# Editing a minibinder against RfaH

The target was the transcription/translation regulatory transformer protein RfaH from a Gammaproteobacteria bacterium, possibly just one domain of it.

Target sequence: MQNSDKWYLIQCKKGQEERALLNLANQKFHCYKPSIRIEKITKGKIIEKKEPLFPGYLFIQLNKLQSNWSVIRSTRGVLKLVAFGREPLPVDSELIKQLKKREDIPPLKPAINKGDRIKIENGPFAQVNAIFDELDGEKRAIVLLNLMNTWQRVKIPLEQLSA

The starting binder had 86 residues: MRRRERLRELFGSFSPRVLALFLNIILASSKDRRLAAYFDREDVKEARKALEALRKSRFAEVFDIDLLEAGIDRLERAVEEREARQ

Here is the predicted structure of the unmutated complex.
């Protein structure tokens, strides 16, 4: 069957996944950058964002016997074609099919929800276990802290929390 | 030519999603016994650590964790058998 059915993995330069994708597509290569829908808490709201499933990587379909590997490696945004030793790492087309199907799953819920146990990472309450209650505007959250056996609602800058 | 990159170096990061990607690719091609030659016990330890990080993340439902774990077990067995012959 045609060798053009084989897929390979491209490592992109840091933050240049879209640049690599566009430049490879302009050179007529077939590429795929898997994405996943997630929900994030932003400015007191839950919003949906689409993120790369594998930051820094994309897939490319090549005919190894007929492809110009040096052109790919010199493409802007591309760091390298991933290989073990001298051989590029082949990607099973079934994996590509499964990833494409999974892009339709419901958005992943936010990492932090009301009632979740969280740890405060910095500030005057560093290392204290807390329970997330709600967002308080764009830059703070209201959390519940157990201080001396009493629960207290405290406003904490979001930068002090891990999510 | 001899493979010089280790699994740790190939991934270049601590991202569980990137490690899961490489594990899926490696495991999908595991019928090729030559792949065990590119891994050692430290690589197996890294793979298990990455799987545990993935299991705890919200991305766990995107991957078949049990299948990945079974694949790591097969890789570990192949690495142990290779080392025992040496």
């Amino acid at each position: 069957m045609q060798n053009s059915d084989k897929w390979y993995l491209i490592q992109c330069k840091k933050g240049q996944e879209e640049r690599a994708l566009l430049n490879l597509a302009n050179q007529k290569f077939h590429c795929y950058k898997p994405s996943i829908r997630i929900e994030k808490i932003t400015k007191g709201k839950i919003i949906e964002k689409k993120e790369p499933l594998f930051p820094g990587y994309l897939f490319i379909q090549l005919n190894k016997l007929q492809s110009n590997w040096s052109v790919i490696r010199s493409t802007r945004g591309v760091l390298k074609l991933v290989a073990f030793g001298r051989e590029p790492l082949p990607v099973d087309s079934e994996l590509i099919k499964q990833l494409k199907k999974r892009e339709d799953i419901p958005p992943l819920k936010p990492a932090i929800n009301k009632g979740d146990r969280i740890k405060i990472e910095n500030g005057p309450f560093a290392q204290v276990n807390a329970i997330f209650d709600e967002l308080d505007g764009e830059k703070r959250a209201i959390v519940l802290l157990n201080l001396m056996n009493t629960w207290q609602r405290v406003k904490i800058p979001l930068e002090q929390l891990s999510a | 030519m001899r493979r010089r990159e280790r699994l740790r170096e190939l991934f270049g990061s601590f991202s569980p999603r990137v490690l899961a990607l490489f594990l899926n690719i490696i495991l999908a091609s595991s019928k090729d016994r030559r792949l065990a030659a590119y891994f050692d016990r430290e690589d197996v330890k890294e793979a298990r650590k990455a799987l545990e990080a993935l299991r705890k993340s919200r991305f766990a439902e995107v991957f078949d964790i049990d299948l990945l774990e079974a694949g790591i077990d097969r890789l570990e067995r192949a690495v142990e058998e290779r080392e025992a012959r040496q």

The site on RfaH was largely hydrophobic, combining strand residues such as L9, I36 and Y57 with loop residues such as L53, F54, F84 and L108, and helical L95. All structures and binding outcomes here were computed, and none came from an assay. Each mutant was built from and compared with the best design so far, called the reference.

## F22→L

With F22→L, predicted affinity was essentially unchanged, and the starting design remained the reference. In the binder's first helix, F22 had rested against target L9, Y57 and V82. Leucine made no steady contact and the pose shifted, suggesting that the binder could accommodate losing the ring.

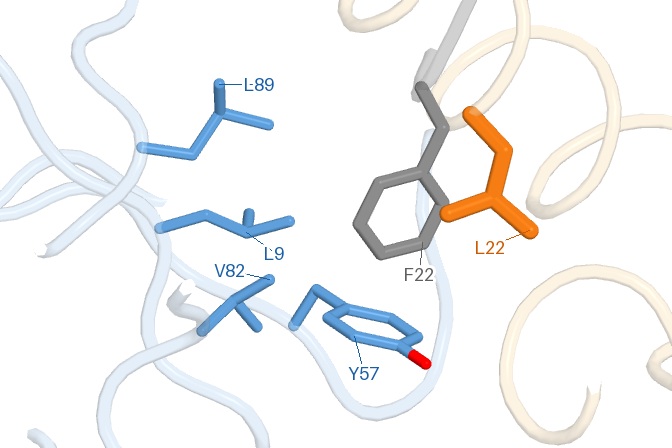
F22→L near target L9, Y57, V82 and L89, with the old side chain gray, the new one orange and target residues blue. The close-ups each come from a single predicted structure, whose polar contacts are dashed; the text follows the consensus of the predictions, so the two can differ.

## A28→K

A28→K was expected to reduce affinity and was dropped. This first-helix alanine had no steady target contact, and the mutant could not be placed reliably. Lysine's length or charge may have fitted poorly, but the contacts gave no explanation.

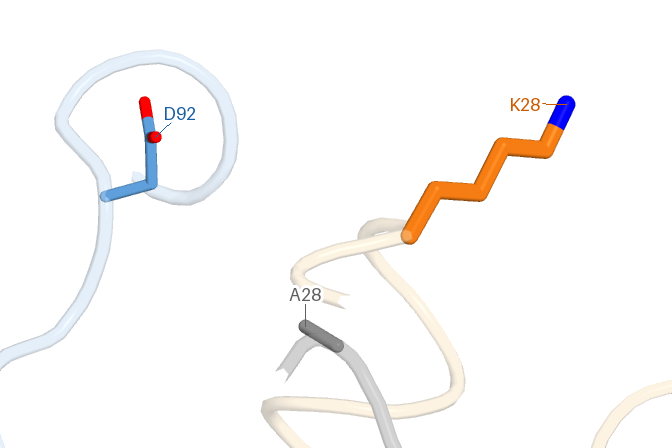
A28→K beside target D92.

## M1→Y + I25→V + F63→I

The modelled interface deteriorated with M1→Y + I25→V + F63→I, so the reference stood. Binder M1 had made no steady contact, whereas helical I25 had met target L89 and V91, and loop residue F63 had met target F54. Shrinking these hydrophobic side chains may have loosened the fit, but the mutant's pose was uncertain and no edit was isolated.

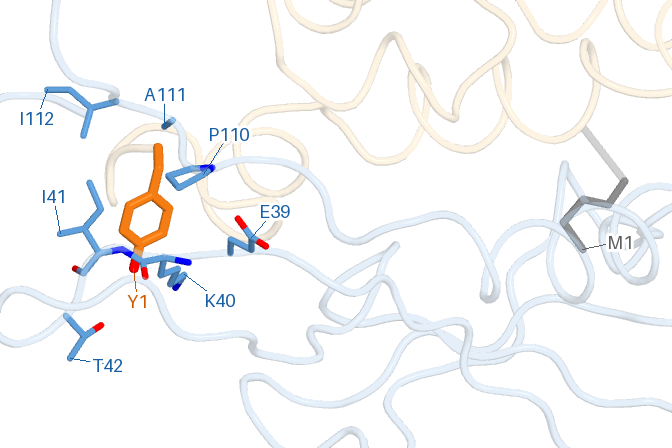
M1→Y, laid onto the earlier design's pose, near target E39, K40, I41, P110 and A111.

## Y38→K + E61→V + D64→P

Predicted affinity increased greatly with Y38→K + E61→V + D64→P, and this mutant became the reference. In the binder's second helix, lysine kept tyrosine's contact with target F84. Loop position 61 exchanged contact with target L108 for a backbone hydrogen bond to R102. Binder P64 lay against target L95 and Q98, where aspartate had made no steady contact.

The pose shifted, bringing binder F11 onto target L9 and Y57, and binder N24 onto V91. Removing acidic side chains near a hydrophobic surface may have helped, though the credit belonged to the combination.

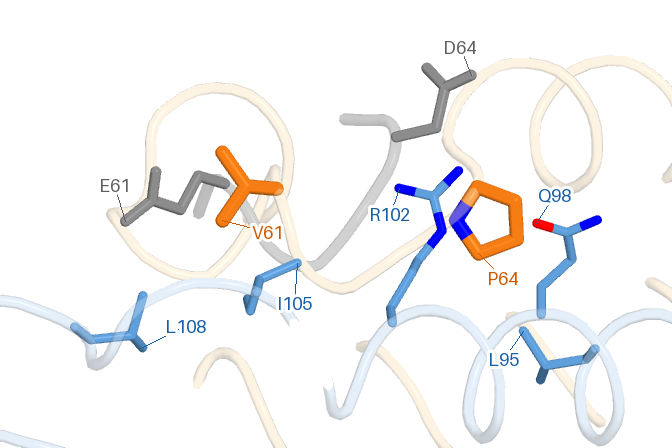
E61→V and D64→P near target L95, Q98, R102, I105 and L108.

## N24→D

N24→D was expected to hurt badly and was discarded. In the first helix, asparagine had touched target V91 and L95; aspartate kept only L95. Binder F11 also lost target L9 and Y57. As the side chains are similar in size, the likely cause was a negative charge beside hydrophobic residues and the target's acidic D92.

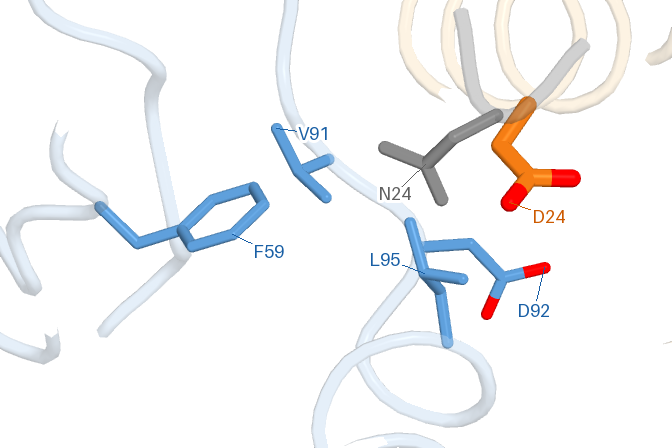
N24→D among target F59, V91, D92 and L95.

## E5→H + L27→K + K38→L

Under E5→H + L27→K + K38→L, the modelled interface deteriorated sharply, leaving the reference in place. Binder loop position 5 traded a hydrogen bond to the backbone of target G85 for contact with A111. Helical K27 kept leucine's contact with target D92, hydrogen-bonded to its backbone and to S93, and reached E94. Binder L38 still touched target F84.

However, the pose shifted. Binder L7, F11 and R17 lost target F84, L9 and L53 respectively, and binder R6 approached the like-charged target K40. The new contacts apparently could not compensate.

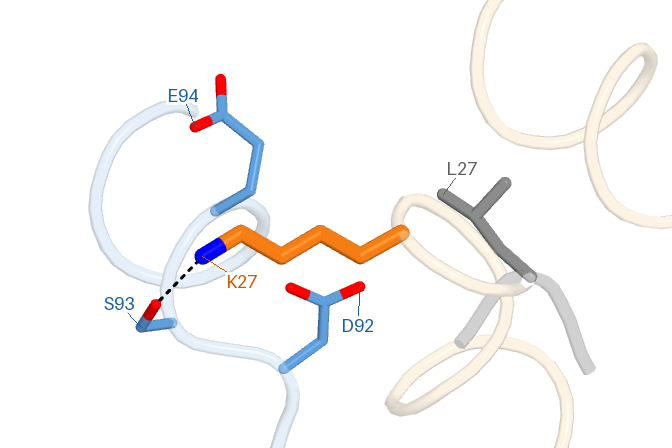
L27→K near target D92, S93 and E94, with the old binder laid onto the new pose.

## L10→Y + A20→I + N24→D

Predicted affinity decreased steeply for L10→Y + A20→I + N24→D, which was rejected. Binder loop residue L10 had grazed target Y57, K80, V82, A83 and L89; tyrosine brushed only A83. Helical position 20 lost target F54, and position 24 again lost V91. Binder F11 and L35 also lost contacts. N24→D had been very damaging alone, so the other edits could not be judged.

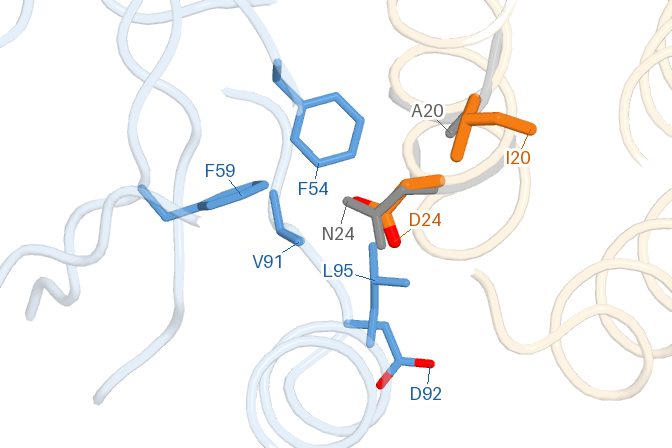
N24→D and A20→I near target F54, F59, V91, D92 and L95.

## F63→Y

F63→Y was expected to reduce affinity and was not kept. The binder's phenylalanine had nestled against target L53, F54 and L99, with a backbone hydrogen bond to R102. Tyrosine gained a hydrogen bond to the L53 backbone but lost L99 and R102. Accommodating the hydroxyl probably disturbed a hydrophobic fit.

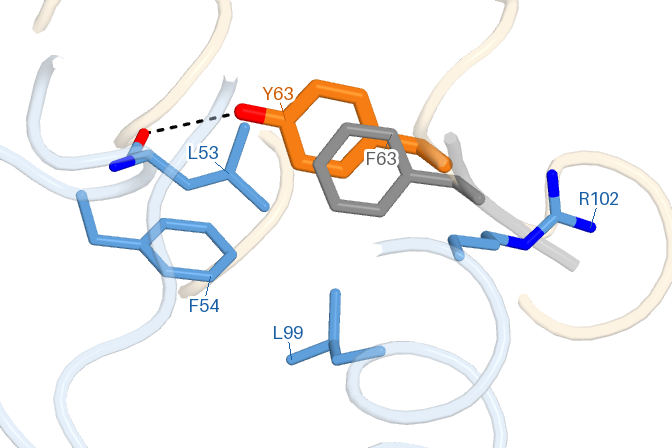
F63→Y among target L53, F54, L99 and R102.

## L27→Y + S29→M + P64→D

L27→Y + S29→M + P64→D left predicted affinity about level, and the reference was retained. Binder position 27 lost target D92, and position 64 lost L95 and Q98. Methionine reached target F84 and L89 from the first helix, where serine had made no steady contact. In the shifted pose, binder F22 replaced F11 against target L9 and Y57. Gains may have offset losses, and proline was apparently dispensable in this combination.

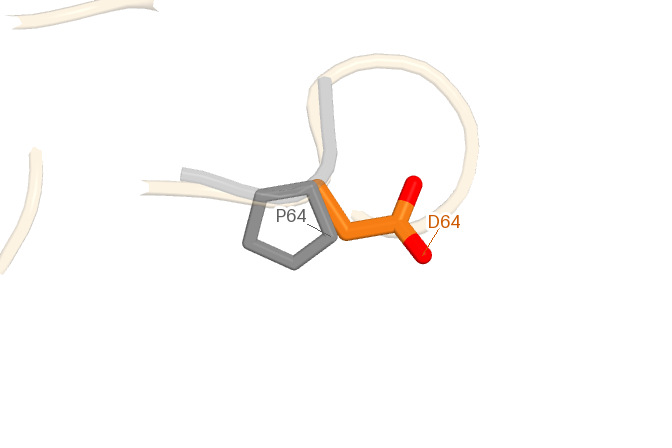
P64→D, with the old binder laid onto the new pose and no target residue close enough to draw.

## L35→R

The modelled interface deteriorated severely with L35→R, which was set aside. This second-helix leucine had leaned on target P90. Arginine touched both L89 and P90, but in a different pose. A long, charged side chain presumably suited this nonpolar spot poorly.

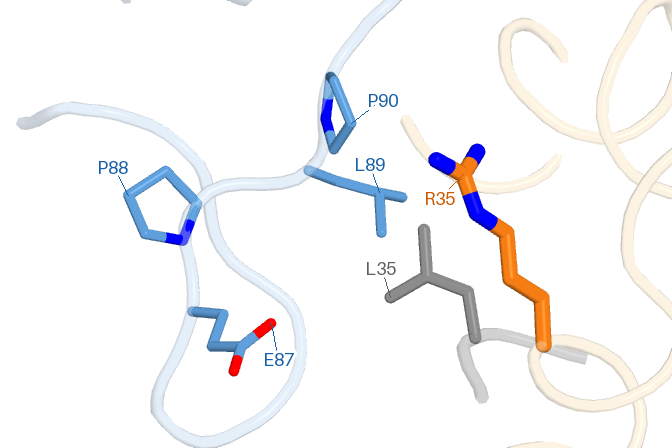
L35→R near target E87, P88, L89 and P90.

## L10→V + A28→F + F59→Q

L10→V + A28→F + F59→Q was expected to reduce affinity greatly and went no further. Binder V10 made no steady contact. Helical A28 had sat against target P90, V91 and D92, all of which phenylalanine lost. Loop position 59 kept target I36 but lost L108. The pose shifted, taking binder F11 off target L9 and Y57. Bulk at 28 or polarity at 59 were plausible causes, but neither was isolated.

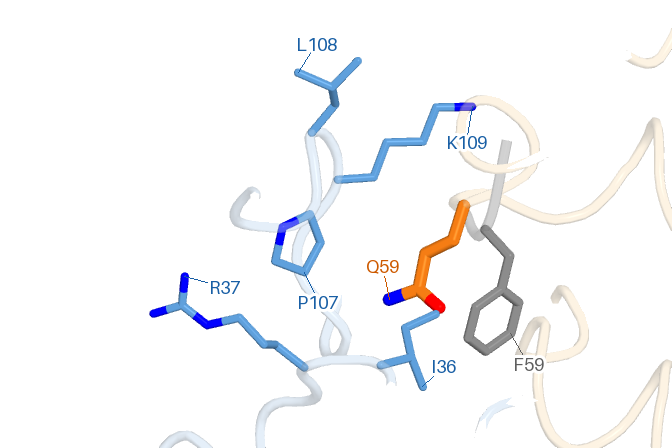
F59→Q near target I36, R37, P107, L108 and K109.

## V62→I

Predicted affinity decreased sharply with V62→I, and valine stayed. This binder loop residue had touched target I36 and L53. Isoleucine kept both and added L108 and a backbone hydrogen bond to R102, but the binder adopted a different pose. The local contacts did not explain the decline; perhaps the original arrangement had no room for another carbon.

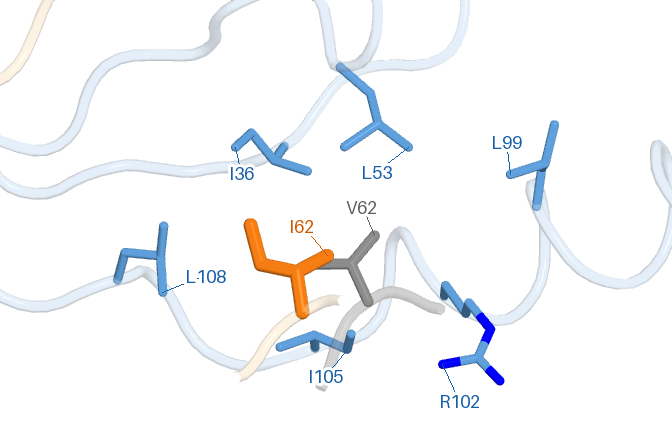
V62→I among target I36, L53, L99, R102, I105 and L108.

## L7→V + D32→A + R58→F

The combination L7→V + D32→A + R58→F was expected to hurt considerably and was not adopted. All lay in binder loops. L7 had touched target F84, D32 had skimmed K6, and R58 had met A111 while hydrogen-bonding to the K109 backbone. Phenylalanine cannot donate a side-chain hydrogen bond, but without a dependable pose the cause remained open.

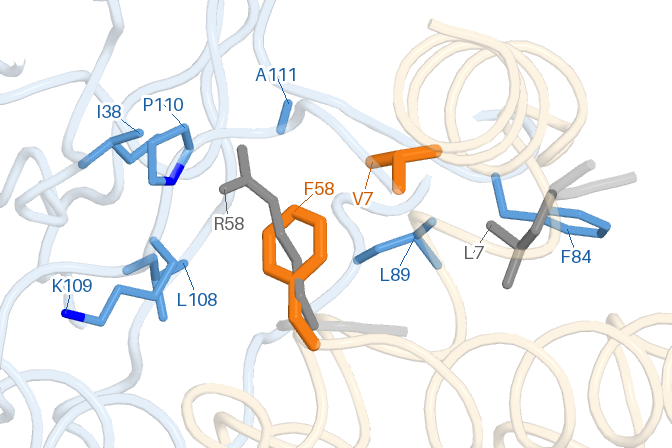
R58→F and L7→V, laid onto the earlier design's pose, near target I38, F84, L108, K109 and A111.

## R58→A

R58→A caused a large decrease in predicted affinity, so arginine was retained. Alanine lacks the reach and hydrogen-bond donors that had engaged target A111 and the K109 backbone, and no reliable pose emerged. This suggested that arginine anchored the binder's loop, and that its loss could account for the preceding result.

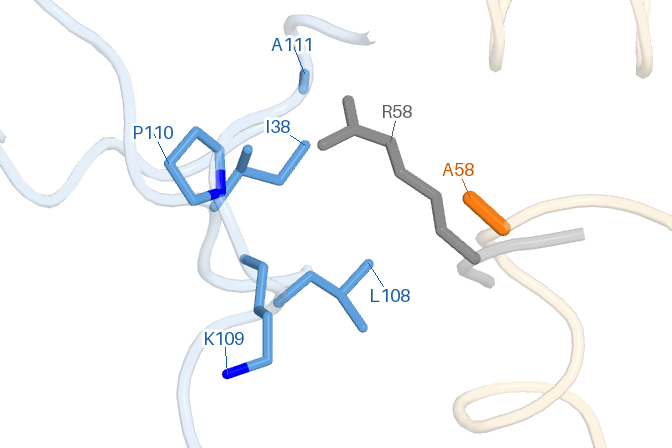
R58→A near target I38, L108, K109, P110 and A111.

## L10→Q

L10→Q was expected to enhance affinity and became the reference. Where leucine had made only glancing contacts, glutamine hydrogen-bonded to the backbone of target A83. Binder N24, I25 and R58 gained contacts with target D92, V91 and I38 respectively, while binder F63 lost L99 and R102. A flexible amide probably suited the accessible backbone better than leucine did.

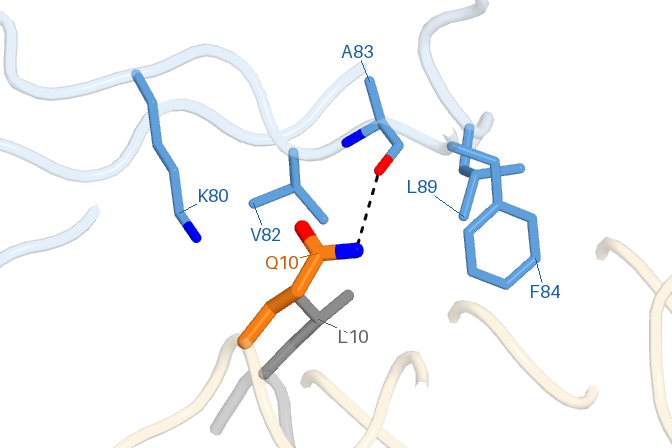
L10→Q near target K80, V82, A83, F84 and L89.

## The resulting design

The best design carried L10→Q + Y38→K + E61→V + D64→P. Its interface was confidently modelled, with predicted affinity far above that of the start.

Final sequence: MRRRERLREQFGSFSPRVLALFLNIILASSKDRRLAAKFDREDVKEARKALEALRKSRFAVVFPIDLLEAGIDRLERAVEEREARQ

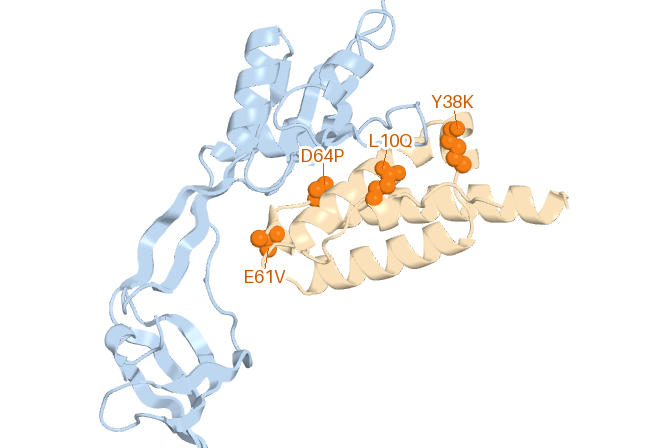
The final complex, with the target pale blue, the binder pale orange and side chains that differ from the start as orange spheres.

## What RfaH wants from a binder

The predictions favored a hydrophobic core. In the final model, binder F11, L21 and I25 covered the patch around target L9, and L7 and F39 met F84. Binder F59, V62 and F63 covered target I36, L53, F54 and L108, with P64 against L95. Single edits supported leucine at 35, valine at 62 and phenylalanine at 63.

Favored polar residues were glutamine at 10, neutral asparagine at 24 and arginine at 58, each hydrogen-bonding to target backbone. Binder R17, K31 and K38 formed salt bridges with target E51, D92 and E87 respectively, though none was tested alone.

The predictions argued against negative charge at 24, arginine at 35, truncation at 58, extra bulk at 62, a hydroxyl at 63 and, less certainly, large side chains at 28. Added local contacts were a poor guide when they came with a displaced binder.